The target here is a plasmid stabilisation system protein from Bacteroidales, and the sequence shown may be only one domain of it. The binder is a minibinder, a single small chain of 87 residues. Everything below, structures and outcomes alike, is computed; nothing has been measured, so whether any of these designs really binds is unknown.

Target sequence: MLSIKWSNRAVKEKSDILRYWVKRNGTETYSEKIEAETDKAINLIVENRLIGEKVKNRDNVRRLTVMHDYAIYYTVIKNNLYILSFWDNRQDPERLEL
Starting binder sequence: QAFSLSASSSKLIDDFIADAANFASKTVSSGKGDDPDSFDEFEKFIKRELKKYFPDFSDDELNDLFLKFLLRALRIYRRFVERARRR

A model of the two together, with the target as the first chain:
């Protein structure tokens, strides 16, 4: 069983996304859907750590799409699943720092 | 192992939520409820307070806990802002 560890970057990225939708919609409903779909994606990774696509030029880093618009960038080291980034795919990809 | 809640942890979570509500109330009462910087300060306050209530948690565990309670805290803050806009 993998221990899930969110990097500070990934926490900030996800919190900014969740906050954006709460502010825009005036309710937390869509952000709750993002949380639920993220939990499902993490469970898939726990069951099959190779499910995500390899990230070019980054050894042992993979990405898995969440709701088409987001991606989890992750690595597994020993018994830890590290969430390196929770990325909004609509952003400039050159701003992604892993 | 993922974060798990016990009866003691549930009580601490309730106390944390009360502190978040108090912070939100004071921010709105000072006339800063609509200030974007105050919303950012609320999130910083939440993260800092989680460390006080769960001092034995690692930074990684605090990050996970922060994400789990963020939407609940944001709901509290938004309700105080909406109440202030009505009067």
């Amino acid at each position: 069983m993998l221990s899930i560890k969110w990097s500070n970057r990934a926490v900030k990225e996800k919190s900014d996304i969740l906050r954006y939708w709460v502010k825009r919609n005036g309710t937390e409903t869509y952000s709750e859907k993002i949380e639920a779909e993220t939990d499902k994606a993490i469970n898939l990774i726990v069951e099959n750590r190779l499910i995500g696509e390899k990230v070019k030029n980054r050894d042992n880093v993979r990405r898995l799409t969440v709701m088409h618009d987001y991606a989890i960038y992750y690595t597994v080291i020993k018994n830890n699943l590290y969430i390196l980034s929770f990325w909004d795919n609509r952003q400039d990809p050159e701003r992604l720092e892993l | 192992q993922a974060f798990s809640l016990s009866a003691s942890s549930s009580k601490l979570i309730d106390d944390f939520i009360a502190d978040a509500a108090n912070f939100a109330s004071k921010t709105v009462s000072s006339g800063k409820g609509d200030d974007p910087d105050s919303f950012d300060e609320f999130e910083k306050f939440i993260k800092r307070e989680l460390k006080k209530y769960f001092p034995d948690f690692s930074d990684d565990e605090l990050n996970d806990l922060f994400l789990k309670f963020l939407l609940r805290a944001l709901r509290i803050y938004r309700r105080f802002v909406e109440r202030a806009r009505r009067r």

The starting design sits on the target with two of its helices. Helix 3 does most of the work. Its N63 hydrogen-bonds to the backbone of the target's W6 and to target N8, while packing on V11. Further along, F66, L67, L70, L71 and L74 lay a greasy stripe over target residues that include V11, L18 and the carbon-rich parts of K14 and R19. Charged residues frame that stripe: binder D60 pairs with target K5, binder R75 with target E28 and E32, and binder R78 with E28, while also reaching the backbone of G26. Helix 2 adds a smaller patch, where binder F39, D40 and E43 all gather around target R19. This design is the first parent, and each candidate is compared with the parent of the moment.

The first candidate combines three swaps, Q1F, K47R and L67M. Predicted binding is reduced, so the parent stays. In the parent, Q1 and K47 have no steady contact with the target, while L67 packs on W6, V11 and K14. The candidate's pose is too uncertain to read new contacts from. Methionine is also greasy, so the old contacts don't explain the drop, and the three swaps can't be told apart.

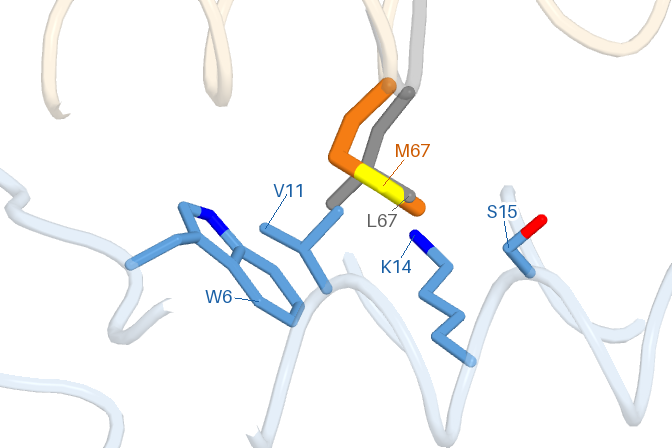
The L67M swap near target residues W6, V11, K14 and S15, with the old side chain in gray, the new one in orange and the target's residues in blue. In every panel, a dashed line is a polar contact in that particular model; the text goes by what most predictions agree on, which may be fewer bonds.

Next comes a single swap on helix 3, L74I. Predicted binding is improved, and this candidate becomes the parent. L74 packs on target R19; I74 keeps that contact and adds V22. Nearby, binder E43 gains a hydrogen bond to target S15, while F66 loses its contact with S15. The likely benefit is the extra greasy contact with V22, made by a side chain of the same size.

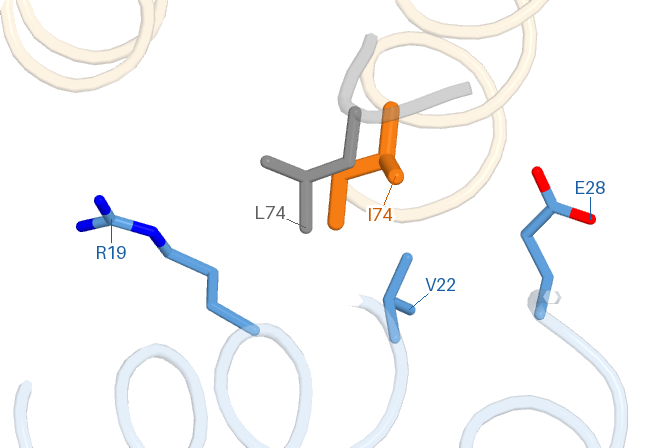
The L74I swap beside target residues R19, V22 and E28.

Four swaps on helix 3 arrive together in the next candidate: E61A, F66L, L67N and L71F. Predicted binding is greatly reduced, and the parent is kept. E61 only grazes target K5, but the other three are well placed in the parent: F66 on V11, L67 on W6, V11 and K14, and L71 on L18, S31, E32 and E35. No dependable pose replaces them. L67N probably hurts by putting a polar group where a greasy one was packed, though the group doesn't isolate it.

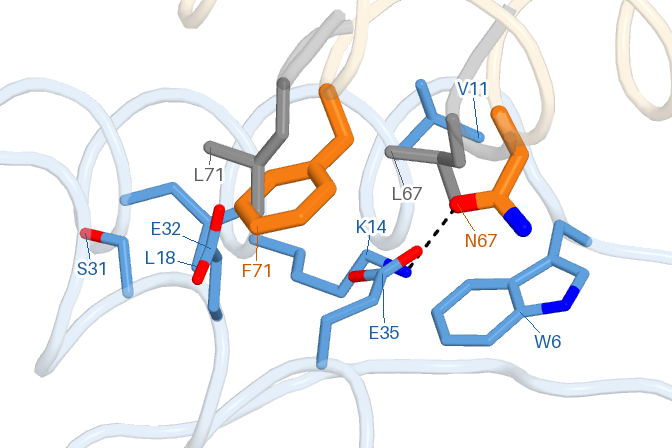
The L71F and L67N swaps, with target residues W6, V11, K14, L18, S31, E32 and E35.

Another candidate carries D40I, E43K and L71I. It fares much worse, with predicted binding greatly reduced, and the parent remains. In the parent, D40 and E43 both form salt bridges with target R19, and E43 also hydrogen-bonds to S15. L71 covers L18, S31, E32 and E35. The new contacts can't be read with confidence, but one swap removes a negative charge facing R19 and another replaces it with a positive one, so charge repulsion is a reasonable suspect.

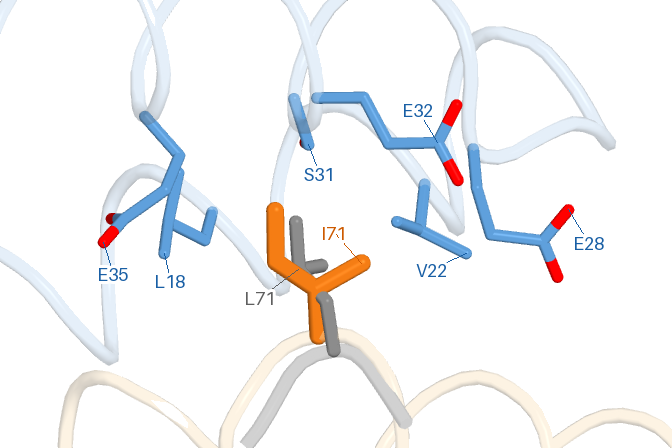
The L71I swap, with target residues L18, V22, E28, S31, E32 and E35.

F39Q is tested alone on helix 2. Predicted binding is unchanged, and the parent stays in place. F39 packs on target R19, whereas Q39 has no steady contact with the target. Binder E43 also loses its hydrogen bond to S15, and N63 picks up packing on W6. The ring at position 39 seems to contribute little in this parent.

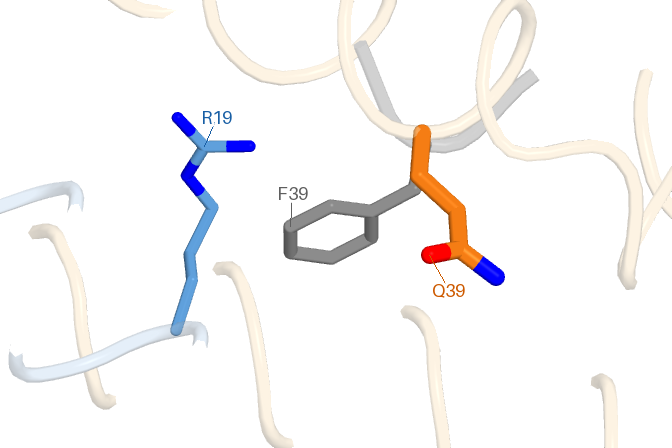
The F39Q swap beside target residue R19.

At the very start of the chain, Q1N is the only swap in the next candidate. Predicted binding is unchanged here too, so the parent is kept. Neither Q1 nor N1 holds a steady contact with the target. The one difference at the interface is that binder N63 now also packs on W6. A small polar-for-polar swap away from the target would be expected to matter little.

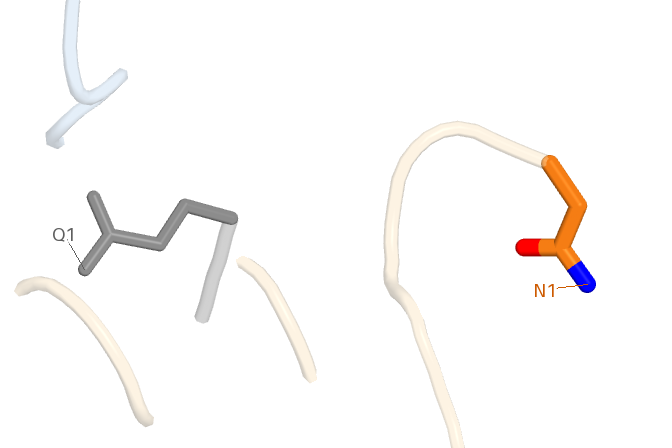
The Q1N swap, with the old binder laid onto the new pose and no target residue close enough to be drawn.

N63Q is a single swap at the center of helix 3. Predicted binding is reduced, and the parent holds. N63 hydrogen-bonds to the backbone of W6 and to N8, and packs on V11. Glutamine carries the same amide group on a longer side chain, yet the model doesn't settle on a trustworthy pose for it. The extra length is the likely problem.

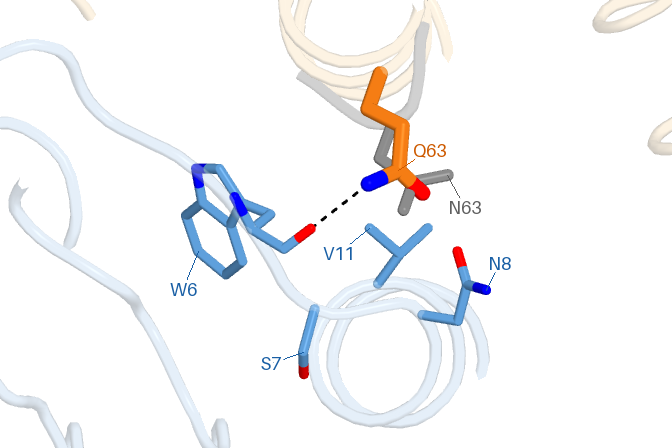
The N63Q swap among target residues W6, S7, N8 and V11.

Position 39 comes up again, this time with F39V alone. Predicted binding is unchanged, and the parent carries on. Where F39 packs on target R19, the smaller V39 only just reaches it. As with glutamine, losing most of this contact costs nothing visible in the prediction, which suggests a tolerant position.

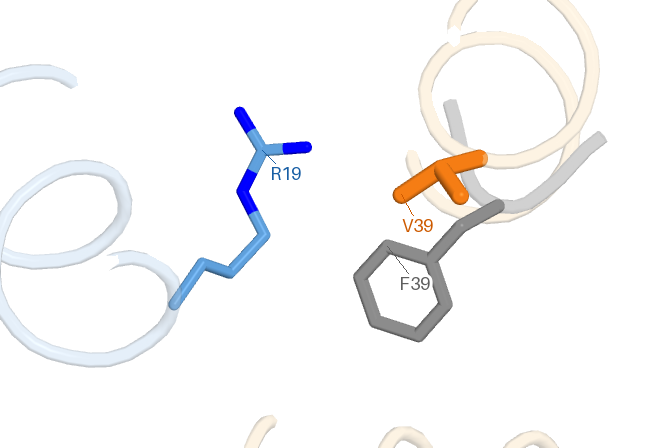
The F39V swap beside target residue R19.

The next candidate makes three swaps, E43R, L71A and R75E. Predicted binding is greatly reduced, so nothing is carried forward. The parent's E43 pairs with target R19 and hydrogen-bonds to S15, its R75 pairs with target E32 and packs on E28, and its L71 lies across L18, S31, E32 and E35. The candidate has no reliable pose. Both charge swaps set like against like, arginine near R19 and glutamate near E28 and E32, which probably pushes the surfaces apart. L71A also trims a greasy contact, and the group can't separate these effects.

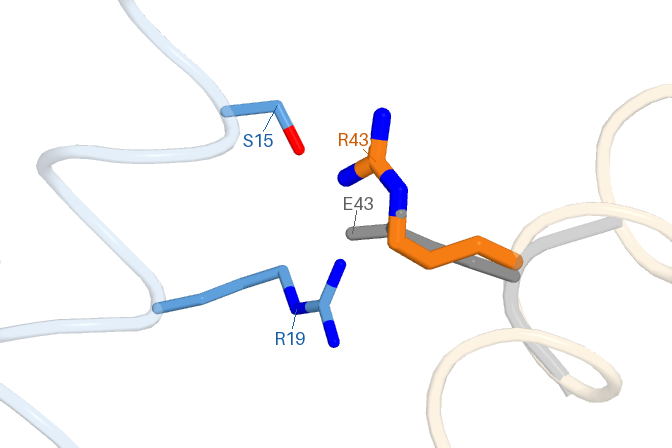
The E43R swap near target residues S15 and R19, with the variant laid onto the earlier design's pose.

Four swaps follow in one candidate: D40W, N63F, L67Y and L71Y. Predicted binding is greatly reduced, and the parent is unmoved. This group replaces D40's salt bridge with R19, N63's hydrogen bonds to the W6 backbone and N8, and two leucines that pack on the target. None of the new side chains can be placed confidently. All four are bulkier than the ones they replace, so crowding is a plausible cause.

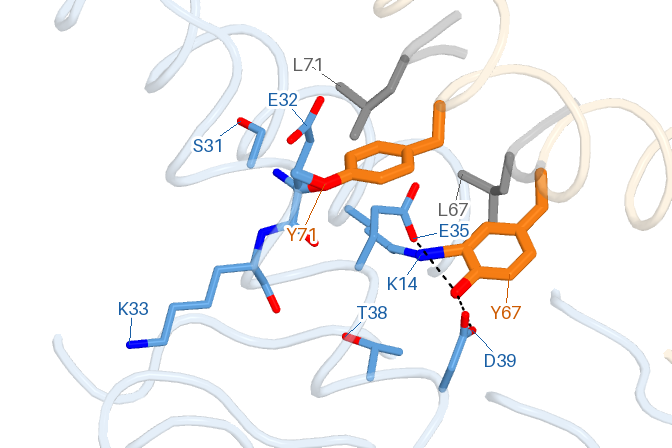
The L67Y and L71Y swaps, with target residues K14, S31, E32, K33, E35, T38 and D39.

L70A stands alone in the next candidate. Predicted binding is reduced, and the parent stays. L70 packs on target S15 in the parent, and no trustworthy contact can be read for A70. Alanine is much smaller, so it probably leaves part of that surface uncovered. Because this is a single swap, the drop belongs to position 70.

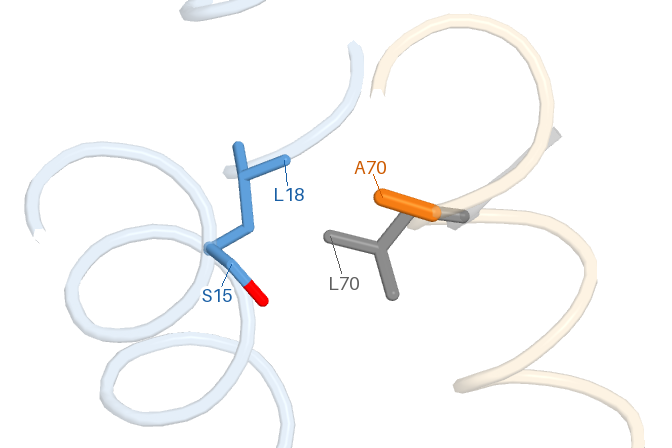
The L70A swap beside target residues S15 and L18.

Another helix 3 group brings N63L, L67S, L71R and R75N together. Predicted binding is greatly reduced, and the parent is retained. In the parent, these positions supply the hydrogen bonds to W6 and N8, the packing on W6, V11 and K14, the cover over L18, S31, E32 and E35, and the salt bridge to E32. The candidate's own contacts are too uncertain to describe. Leucine's side chain can't hydrogen-bond, so N63L alone would be expected to cost something, but the group hides each swap's share.

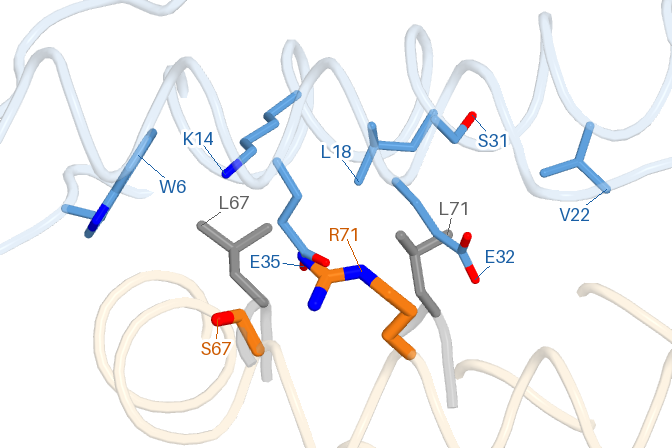
The L71R and L67S swaps, with the variant laid onto the earlier design's pose and target residues W6, K14, L18, V22, S31, E32 and E35 drawn.

F39W, D64L and I74N make up the next candidate. Predicted binding is reduced, so the parent is kept. F39 packs on target R19, D64 merely grazes W6, and I74 packs on R19 and V22. Again no dependable pose emerges. Asparagine is a poor match for greasy V22, which makes I74N a likely contributor, but not a proven one.

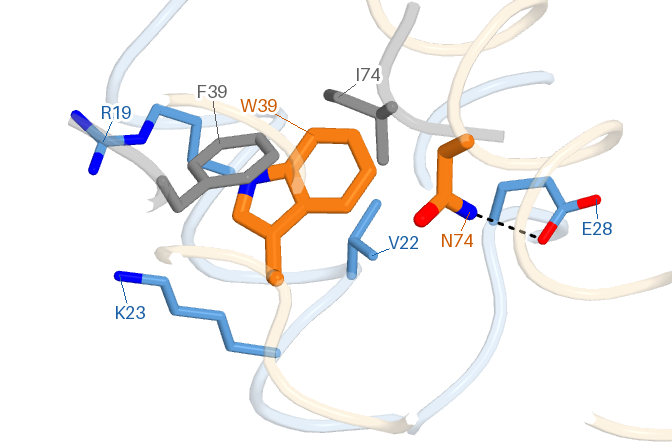
The I74N and F39W swaps, with target residues R19, V22, K23 and E28.

N63T tests the center of helix 3 with one swap. Predicted binding is reduced, and the parent remains. The contacts at stake are the same as before: hydrogen bonds to the W6 backbone and to N8, and packing on V11. Threonine is shorter and lacks asparagine's amide group, and the model finds no pose it can trust. Next to the glutamine result, this suggests that both the amide and its reach matter.

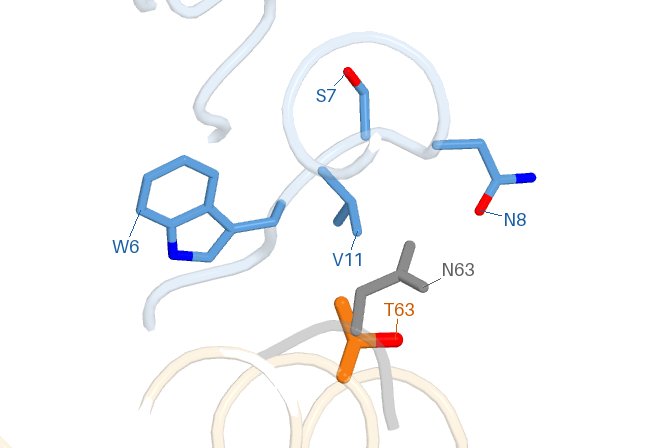
The N63T swap among target residues W6, S7, N8 and V11.

The next candidate joins F39L, D60E and R75E. Predicted binding is greatly reduced, and the parent stands. F39 packs on target R19, D60 on K5, and R75 on E28, with a salt bridge to E32. D60E keeps its negative charge, so charge alone gives no reason to blame it. R75E places a negative side chain by two negative target residues, a probable source of repulsion, though it isn't isolated here.

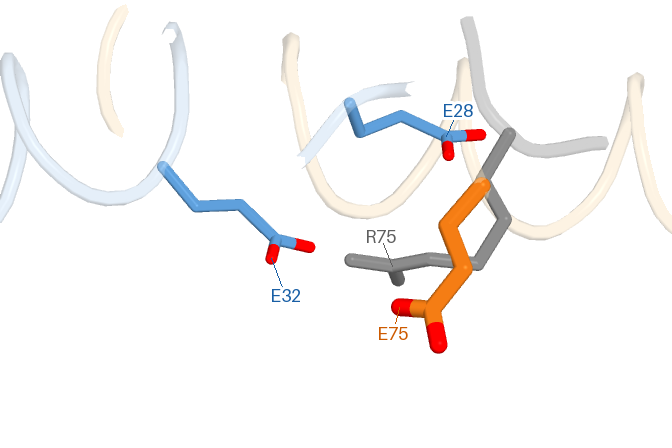
The R75E swap beside target residues E28 and E32.

F23Y, D35E and F39W come together in another candidate. Predicted binding is improved, and all three swaps pass into the new parent. The contacts don't clearly explain why. Y23 and E35 have no steady contact with the target, and W39 packs on R19 just as F39 did. Binder I74 gains packing on L18, but D40 loses its salt bridge with R19, and E43 loses its contacts with R19 and S15. The gain belongs to the group; F39W has also appeared in a group that did worse.

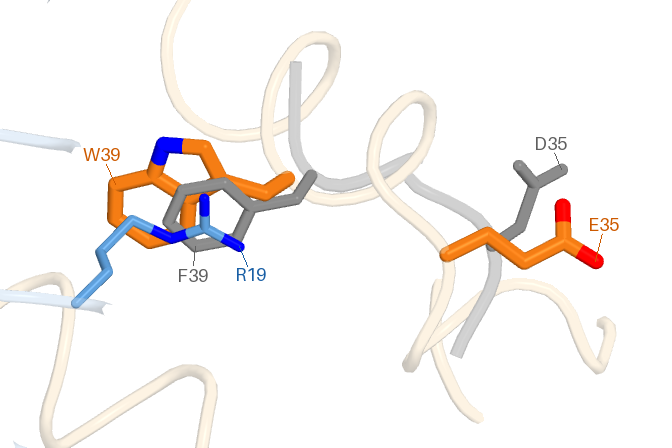
The F39W and D35E swaps near target residue R19, with the old binder laid onto the new pose.

On this new parent, a candidate tries K47R, N63Y and F66D. Predicted binding is greatly reduced, so the parent doesn't change. K47 just brushes target V11, F66 packs on it, and N63 packs there too while holding its hydrogen bonds to the W6 backbone and N8. No replacement contacts can be trusted. F66D sets a charged group against greasy V11, a likely penalty, but N63Y changes a sensitive position at the same time.

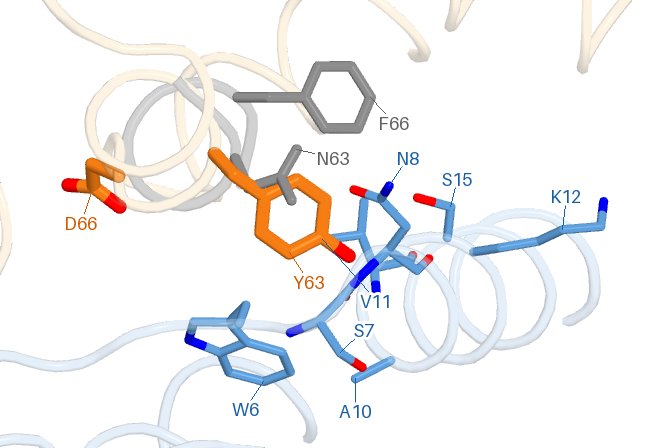
The N63Y and F66D swaps, with the variant laid onto the earlier design's pose and target residues W6, S7, N8, A10, V11, K12 and S15 drawn.

Four swaps appear next: P36D, E43Y, S58T and Y77F. Predicted binding is greatly improved, and the whole set joins the parent. P36 has no steady target contact, while D36 forms salt bridges with target R19 and K23. E43 barely reaches V11, whereas Y43 packs on V11, K12 and S15 and hydrogen-bonds to the backbone of K12. Binder E35 now pairs with R19 and packs on K23, and W39 hydrogen-bonds to D16. T58 touches nothing steadily, and F77 only skims R19. Negative side chains facing a positive patch probably help, but the four swaps aren't separated.

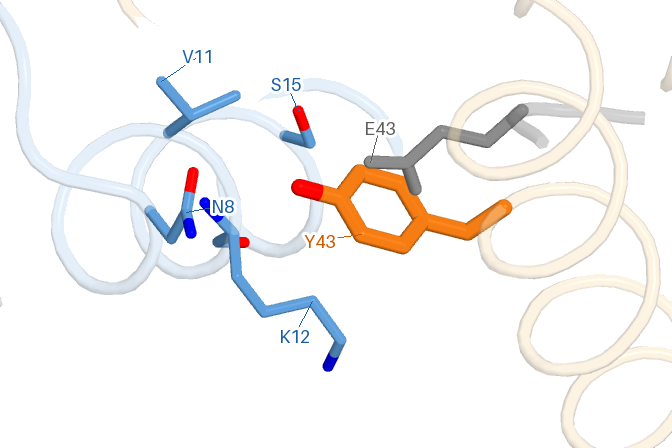
The E43Y swap among target residues N8, V11, K12 and S15.

N63Q returns in a candidate with L71H and I74F. Predicted binding is greatly reduced, and the parent is kept. This time the new contacts can be read. Q63 still hydrogen-bonds to N8 and packs on V11, but no longer hydrogen-bonds to the W6 backbone. H71 loses L18 while hydrogen-bonding to S31 and E35, and F74 keeps its packing on L18, R19 and V22. Elsewhere, W39 loses S15 and L70 loses L18, while R78 gains a salt bridge with E28. The lost W6 hydrogen bond and thinner greasy packing may explain the drop, with no single swap to blame.

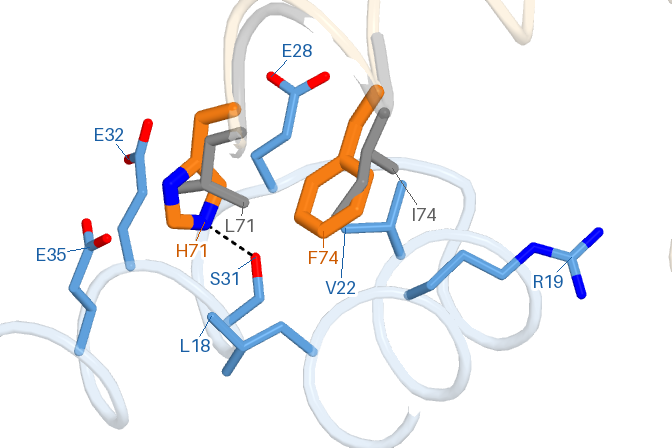
The L71H and I74F swaps, with target residues L18, R19, V22, E28, S31, E32 and E35.

The overall best is therefore the parent that took in P36D, E43Y, S58T and Y77F, on top of L74I, F23Y, D35E and F39W. Its predicted binding is greatly improved over the starting design.

Final binder sequence: QAFSLSASSSKLIDDFIADAANYASKTVSSGKGDEDDSWDEFYKFIKRELKKYFPDFTDDELNDLFLKFLLRAIRIFRRFVERARRR

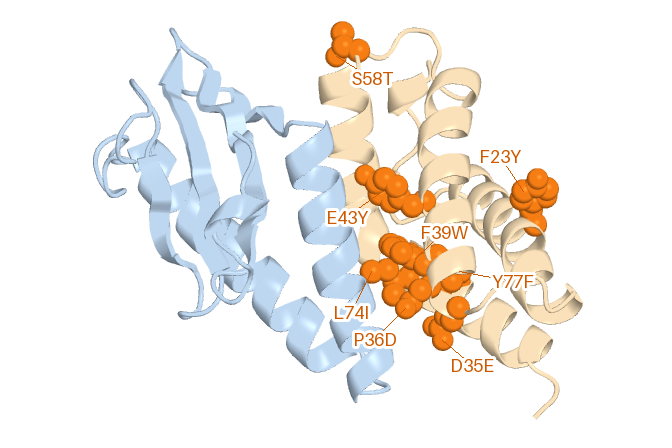
The whole final complex, with the target in pale blue, the binder in pale orange and the side chains that differ from the start as orange spheres.

What this target wants, as far as the predictions go, is a binder with a greasy stripe, one exact polar contact and charges that oppose its own. The clearest lesson is N63, which the predictions favor keeping: glutamine and threonine each reduce predicted binding alone, and every group that changes it does worse. Position 70 favors leucine over alanine, also from a single swap. At 74, isoleucine beats leucine on its own, while asparagine and phenylalanine appear only in groups that lose ground.

The evidence is softer elsewhere. Positions 66, 67 and 71 seem to want their original greasy side chains, since every group that alters them fares worse, but none was changed alone. Binder R75 suits target E28 and E32, and the predictions give no support for glutamate or asparagine there, again only from groups. D60 suits target K5, and R78 reaches the G26 backbone but was never varied.

On helix 2, acids at 35 and 36 face target R19 and K23, and tyrosine at 43 covers V11, K12 and S15; all three arrived in groups that improved. Lysine and arginine at 43 appear only in groups that did much worse. Position 39 is forgiving, as glutamine and valine alone change nothing, and tryptophan has mixed company. D40 ends up near the target's D16, a like-charge pairing that might be worth relieving, although isoleucine and tryptophan there came in losing groups. Above all, the predictions favor avoiding positive charge near R19, negative charge near E28 and E32, and any change to N63.